# Designing a minibinder for a bacterial 4Fe-4S domain-containing protein

Target sequence: MLLHDCKITKVGRSLCNPEWIAVRAELSDDIGEVLPYLNAVVKNAVYTPEVQNLNFKIEAGAISLMPREIIVGQVTCEEDGVKVLDYVKRLINDTWEKRAGITPVHERKGEIKAKDILDFLPRTNCRDCGLPTCFAFAVALVKGQKRLQDCSALSKPESAQDKEALARLLQTGTTEEVAK

Starting binder: SEEKRELLKDLIWLFFLMSPDGDDSALSAIAELASGGGPEEMRDAFRAIFPDNPRAQELAEQL

In silico complex, binder last:
């Protein structure tokens, strides 16, 4: 377990969007070494290695990671900010534990393509998501126009491994995962 | 550079408080300038994100 604890050091209200707050937390451990692995598994991550900063967005909020600090924004209350911090802590520790199976990306990565996603889809073209093909669904996933839960075949127990792999490729912070 | 890392933390914090739309692409631009520039270039990038906001100039100079 790489990261043991997060301590909230500051809470602030957005000056331009009064429904939003930001939460600043100090980390008990230096997480710098995990950042290239997180960059590999979080699709929308933007990594700046020279200053050890990783930025990404999930449905529940926006996240900025540094070796000893997490800043969370675009949450509506401190309780939701704590849930996002807990989610990020789990993401960090899970990624660290599984790092032997991850090829780290030490630089800003290229865009994920729909072809890369299609390998994990059931390819039934069943149209339950409202789109004519699974490839169209993969394109919509890349553009953020659809979510994994919009494919009913992926929600089946036999597809759980593929769904998990897709979540790691695209964006790991679904509202359901943060709510736990 | 420890000075640049401390400034980056503070500018990211201010970005989350001042951003009306939550567009995090501009946030990463601040970090990229930190990799290649000094503290004043970082402040300039932050001010450029909020071009019609004199408070952004004031806050960035106070850091």
């Amino acid at each position: 377990m790489l990261l043991h604890d997060c301590k909230i050091t500051k809470v602030g209200r957005s000056l331009c969007n009064p429904e939003w707050i930001a939460v600043r937390a100090e980390l008990s451990d230096d997480i710098g070494e995990v950042l290239p692995y997180l960059n590999a598994v979080v699709k929308n991550a933007v990594y700046t290695p020279e200053v050890q900063n990783l930025n990404f967005k999930i449905e529940a909020g926006a996240i900025s990671l540094m070796p000893r600090e997490i800043i969370v924004g675009q949450v509506t209350c401190e309780e939701d900010g704590v849930k996002v911090l807990d989610y990020v802590k789990r993401l960090i520790n899970d990624t660290w534990e599984k790092r032997a199976g991850i090829t780290p990306v030490h630089e800003r990565k290229g865009e994920i393509k729909a072809k890369d996603i299609l390998d994990f889809l059931p390819r039934t073209n069943c149209r339950d998501c409202g789109l004519p093909t699974c490839f169209a669904f993969a394109v919509a996933l890349v553009k953020g126009q659809k979510r994994l839960q919009d494919c009913s075949a992926l929600s089946k127990p036999e597809s759980a491994q593929d769904k998990e792999a897709l979540a790691r490729l695209l964006q790991t912070g679904t509202t359901e995962e943060v709510a736990k | 550079s420890e000075e640049k890392r401390e400034l980056l933390k503070d500018l990211i914090w201010l970005f989350f408080l001042m951003s009306p739309d939550g567009d995090d692409s501009a946030l990463s631009a601040i970090a990229e300038l930190a990799s290649g520039g000094g503290p004043e270039e970082m402040r300039d990038a932050f001010r450029a994100i909020f071009p019609d906001n004199p408070r952004a100039q004031e806050l960035a100079e106070q850091l």

All structures and binding effects here are model predictions, not experimental findings.

## 1. D24→M

Would swapping the starting binder for the D24→M variant improve our hold on the target?

Prediction: Yes, an improvement.

On the binder's second helix, D24 only grazes target K57. Methionine lies against target N55, F56, K57 and A62, suggesting that a flexible, nonpolar chain suits this patch better than a short, charged one. This candidate becomes the working design.

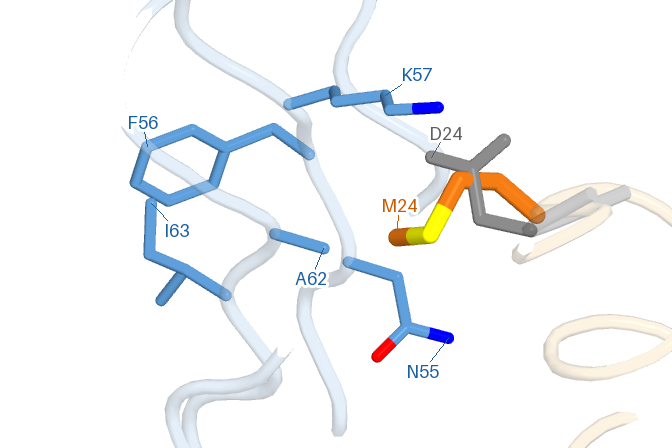
D24→M beside target N55, F56, K57 and A62, with the old side chain gray, the new one orange and target residues blue. Each close-up shows one of several predicted models, with close polar atoms joined by dashes; some don't hold up in repeat predictions, and the text doesn't count them.

## 2. L27→S and A31→Q

Do L27→S and A31→Q make this binder stickier?

Prediction: No, less sticky.

Both sit on helix 2. Position 27 trades target N55 for V46, while position 31 leaves target T48 and N53 to hydrogen-bond with R108. Other binder contacts disappear too. Lost packing may outweigh the new bond, though neither mutation can be blamed alone. We keep the working design.

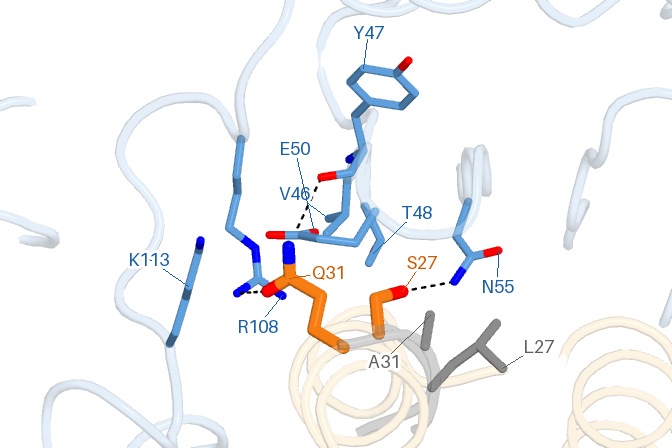
L27→S and A31→Q near target V46, T48, N55 and R108, with the old binder overlaid on the new pose.

## 3. S35→E

Is the S35→E variant a stronger or weaker binder than the working design?

Prediction: A weaker one.

Binder S35, on helix 2, rests against target E50. Glutamate adds contact with target T48 but brings its negative charge close to E50. Repulsion is the likely cost, and serine stays.

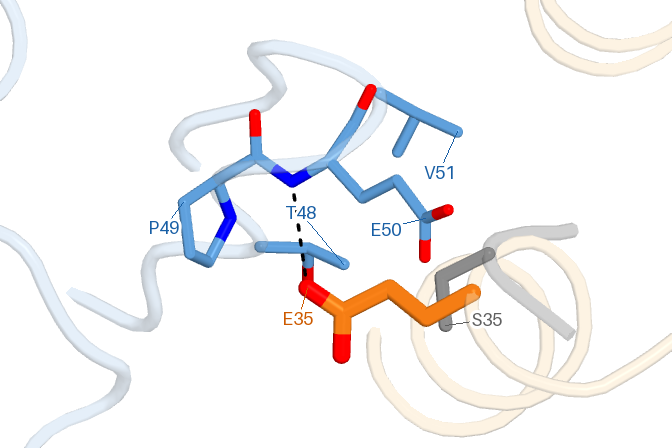
S35→E beside target T48 and E50.

## 4. F16→Y

How does F16→Y affect binding?

Prediction: Neutral, with binding essentially unaltered.

On helix 1, F16 covers target strand residues A62, S64, I71 and G73. Tyrosine keeps them all and hydrogen-bonds to S64, perhaps only repaying the cost of taking its hydroxyl out of water. We keep phenylalanine.

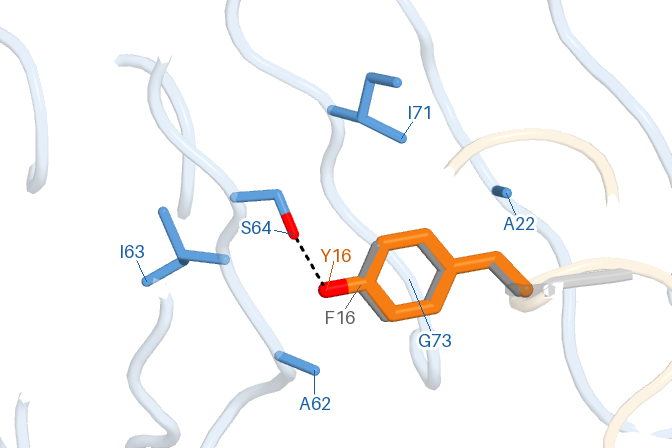
F16→Y against target A62, S64, I71 and G73.

## 5. F16→G

Would switching to the F16→G variant improve our hold?

Prediction: No, a large setback.

Glycine gives up the ring's packing and merely brushes target A22. A new backbone hydrogen bond between binder D21 and target Q74 does not compensate. The ring appears to be an anchor, and glycine may also loosen the helix. F16 stays.

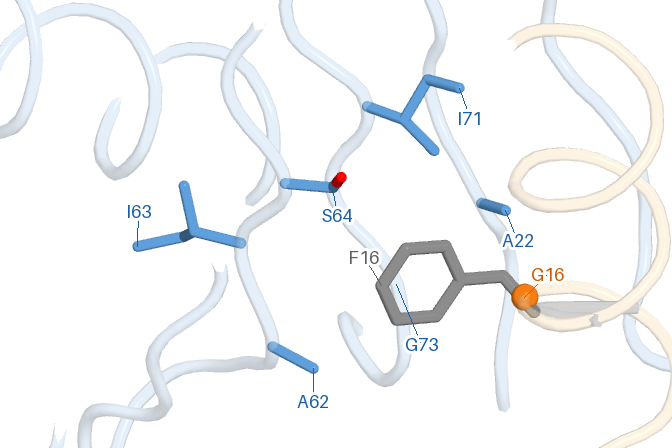
F16→G near target A22, A62, S64, I71 and G73.

## 6. L17→R and S28→I

Do L17→R and S28→I make the binder stickier?

Prediction: No, less sticky.

On helix 1, arginine keeps leucine's backbone hydrogen bonds to target S14 and L15. It loses target G12, but gains packing on L15 and a bond to the R13 backbone. On helix 2, isoleucine retains target V46 but replaces serine's hydrogen bond to N55 with packing. Either loss could matter, and neither mutation is kept.

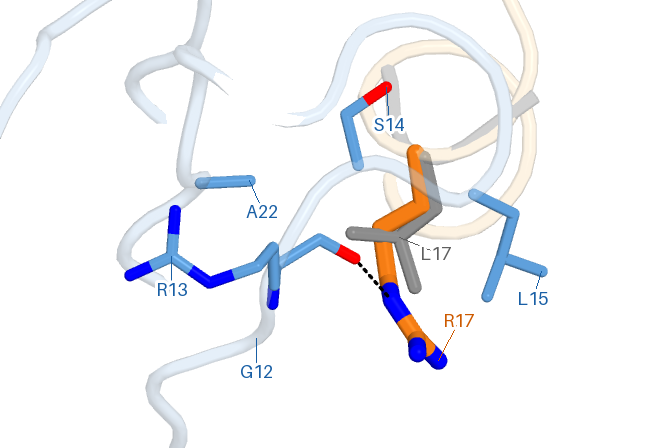
L17→R beside target G12, R13, S14 and L15, with the old binder overlaid on the new pose.

## 7. W13→S and L27→Y

Is the variant with W13→S and L27→Y a stronger binder or a weaker one?

Prediction: A much weaker one.

In the working design, W13 on helix 1 spans target K10, V11, G12, A22, V23, R24 and I71, while L27 touches target N55. The candidate has no reliable modelled pose, so its contacts are unknown. Losing the broad ring is a plausible cause, but tyrosine may contribute. Both mutations are dropped.

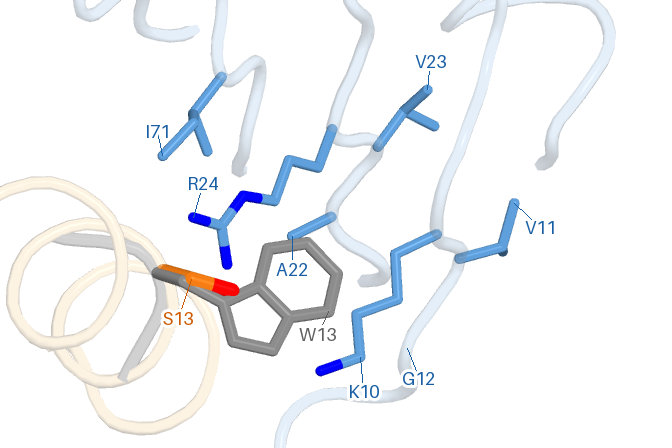
W13→S near target K10, A22, R24 and I71, with the variant overlaid on the earlier pose.

## 8. L33→A

What does L33→A do to binding?

Prediction: The effect is favourable, and binding improves.

Neither leucine nor alanine at this helix 2 position touches the target consistently, so contacts do not explain the gain. An effect on the binder's own fold is possible. A33 joins the working design.

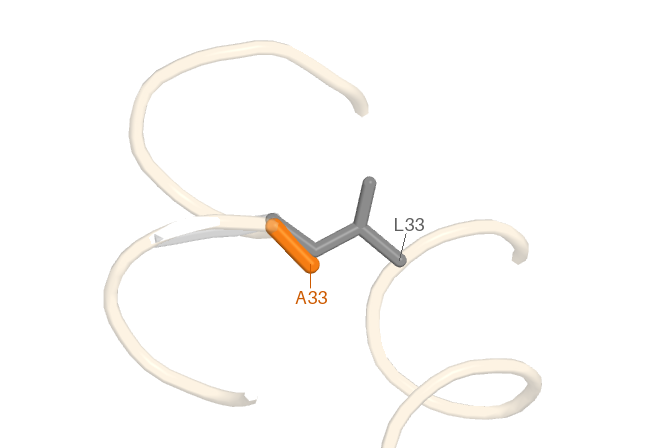
L33→A, with no target residue close enough to be drawn.

## 9. R55→Q

Would adopting R55→Q improve our hold?

Prediction: No, it's a lateral change.

Binder position 55, on helix 4, only skims target L15 with either side chain. Its charge seems to matter little at this fringe of the interface. We keep arginine.

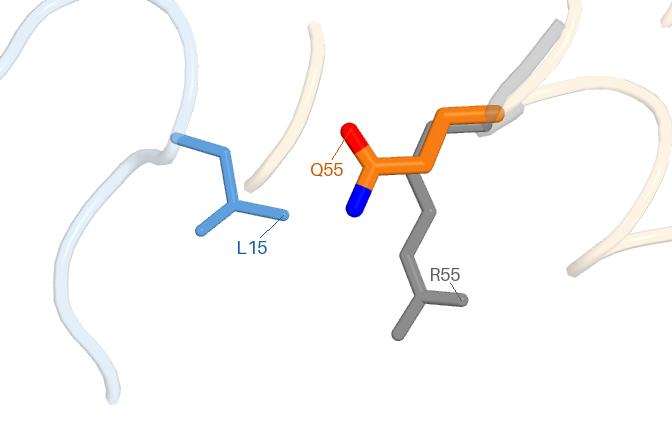
R55→Q near target L15.

## 10. M24→I and S35→H

Do M24→I and S35→H make the binder stickier?

Prediction: No, about equally sticky.

Isoleucine holds target N55, F56 and K57 but misses A62. Histidine, like serine, rests on target E50. The pair seems tolerated, although opposing effects could be cancelling. The working design stands.

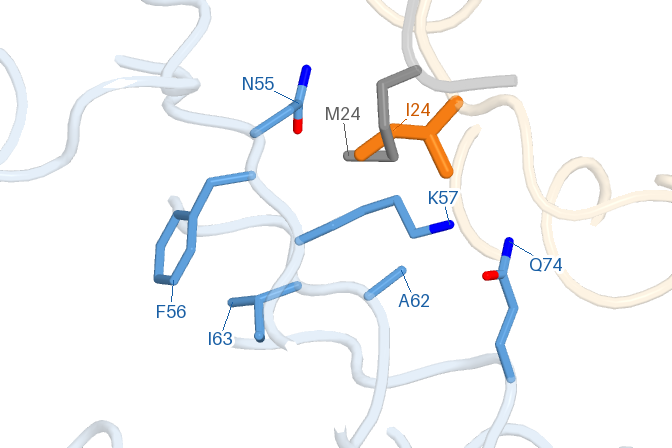
M24→I beside target N55, F56, K57 and A62.

## 11. L17→W

Is the L17→W variant stronger or weaker than the working design?

Prediction: A much weaker binder.

Tryptophan keeps the backbone bonds, adds one to the target's R13 backbone and presses against S14 and L15. Like arginine, however, it loses target G12. Elsewhere some contacts form, while binder F16 loses target S64 and binder M18 loses target L15. Leucine may simply fit this spot better than larger side chains, and it stays.

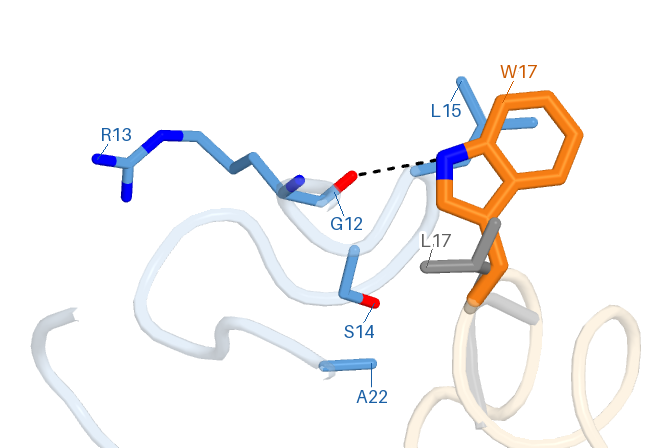
L17→W beside target G12, R13, S14 and L15.

## 12. I12→L and M24→Y

How do I12→L and M24→Y affect binding?

Prediction: Unfavourably, as binding suffers.

On helix 1, I12 touches target M66 and I71, but leucine reaches only M66. Tyrosine keeps only target A62 from methionine's patch. Although binder F16 gains target V72, both mutated sites lose packing, which may explain the decline. We keep neither.

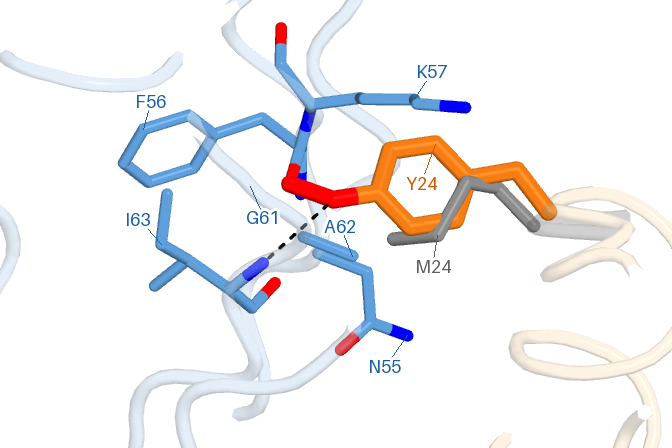
M24→Y near target N55, F56, K57 and A62.

## 13. W13→F and S35→A

Would the variant with W13→F and S35→A improve our hold?

Prediction: Yes, an improvement.

The smaller ring retains target K10, A22, R24 and I71 while releasing V11, G12 and V23. Alanine still rests on target E50. Binder L17 and E32 gain packing on target R13 and R108 respectively, while binder F16 loses target S64. The interface may settle more comfortably, but the credit cannot be divided. Both mutations enter the working design.

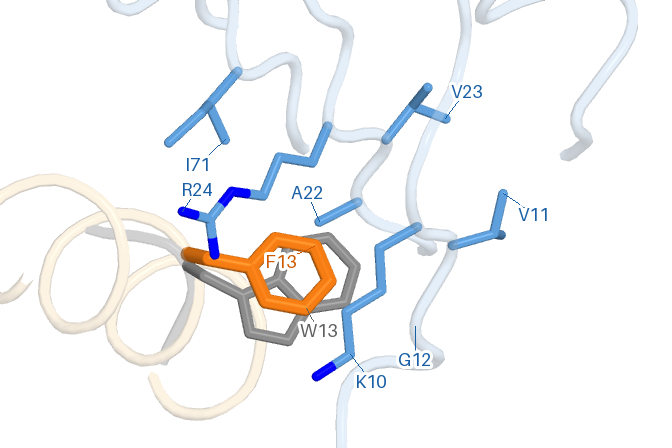
W13→F against target K10, A22, R24 and I71, with the old binder overlaid on the new pose.

## 14. F16→Q and M24→Y

Do F16→Q and M24→Y make the binder stickier?

Prediction: No, less sticky.

Glutamine keeps target G73 but loses A62 and I71. Tyrosine this time contacts target N55, F56, A62 and I63, bonding to the I63 backbone but missing K57. Losing the ring at 16 fits the glycine result, though tyrosine may share the blame. Both are set aside.

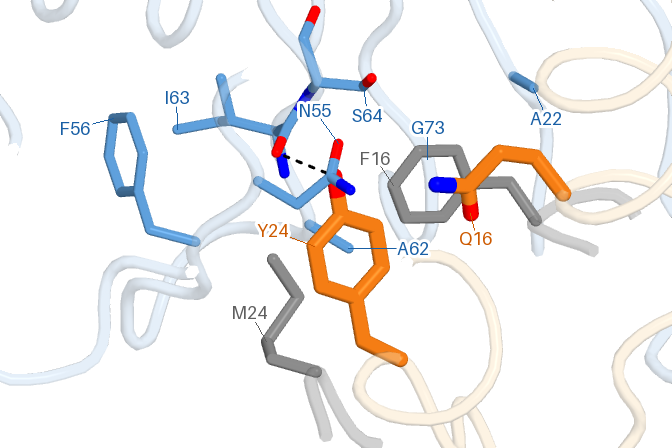
F16→Q and M24→Y near target N55, F56, A62, I63 and G73.

## 15. F13→N

Is the F13→N variant a stronger binder or a weaker one?

Prediction: A much weaker one.

Asparagine scarcely reaches target K10, A22, R24 and I71, and binder M24, S28 and A31 each lose a contact. This single mutation suggests that the site needs a broad nonpolar face, which can lie against even the hydrocarbon stems of lysine and arginine. F13 stays.

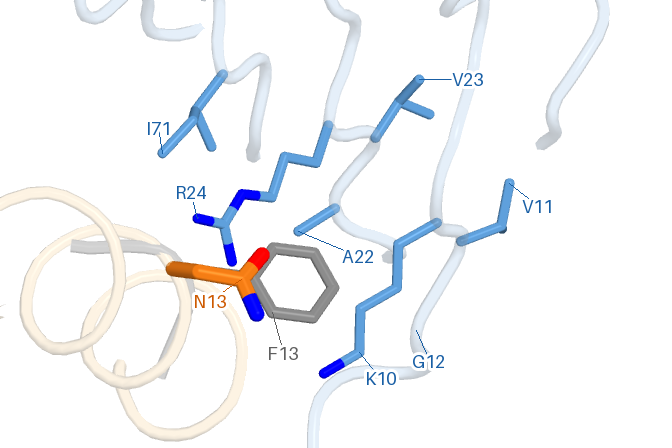
F13→N near target K10, A22, R24 and I71.

## 16. P20→F

What effect does P20→F have on binding?

Prediction: A neutral one, with binding about the same.

In a binder loop, proline lightly brushes target C16, N17 and W20, whereas phenylalanine settles against C16. Gains elsewhere, including binder F16 on target S64, may be offset by losses such as binder M24 on target A62. We keep proline.

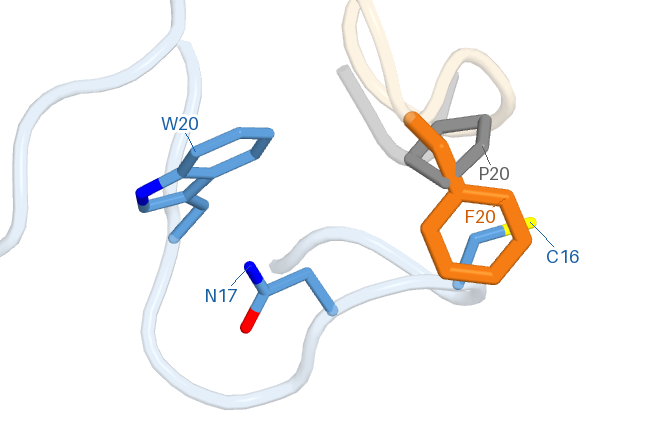
P20→F near target C16, N17 and W20.

## The resulting design

The best design comes from candidate 13 and carries W13→F, D24→M, L33→A and S35→A. It is predicted to bind far better than the starting binder, with a confidently modelled interface.

Final sequence: SEEKRELLKDLIFLFFLMSPDGDMSALSAIAEAAAGGGPEEMRDAFRAIFPDNPRAQELAEQL

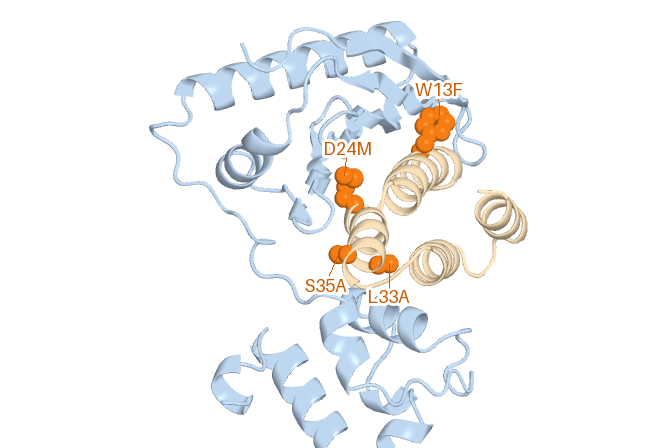
The final complex, with the target pale blue, the binder pale orange and mutated side chains as orange spheres.

## What this target wants

The predictions favor aromatic rings at binder positions 13 and 16, lying across the target's strands on either side of I71. Phenylalanine serves at both, and tyrosine is tolerated at 16. Nearby, they favor keeping binder I12 against target M66 and I71, and binder L17 against target G12, with its backbone bonded to S14 and L15.

On helix 2, they favor methionine at 24 against target N55, F56, K57 and A62, and an uncharged residue at 35 beside target E50. Alanine at 33 helps for reasons the contacts do not reveal. The final model also retains salt bridges from binder D10 and E32 to target R24 and R108, though neither was tested by mutation.

The predictions argue against removing either ring, putting tryptophan at 17 or placing a negative charge at 35. They also caution against trading existing packing for an extra hydrogen bond.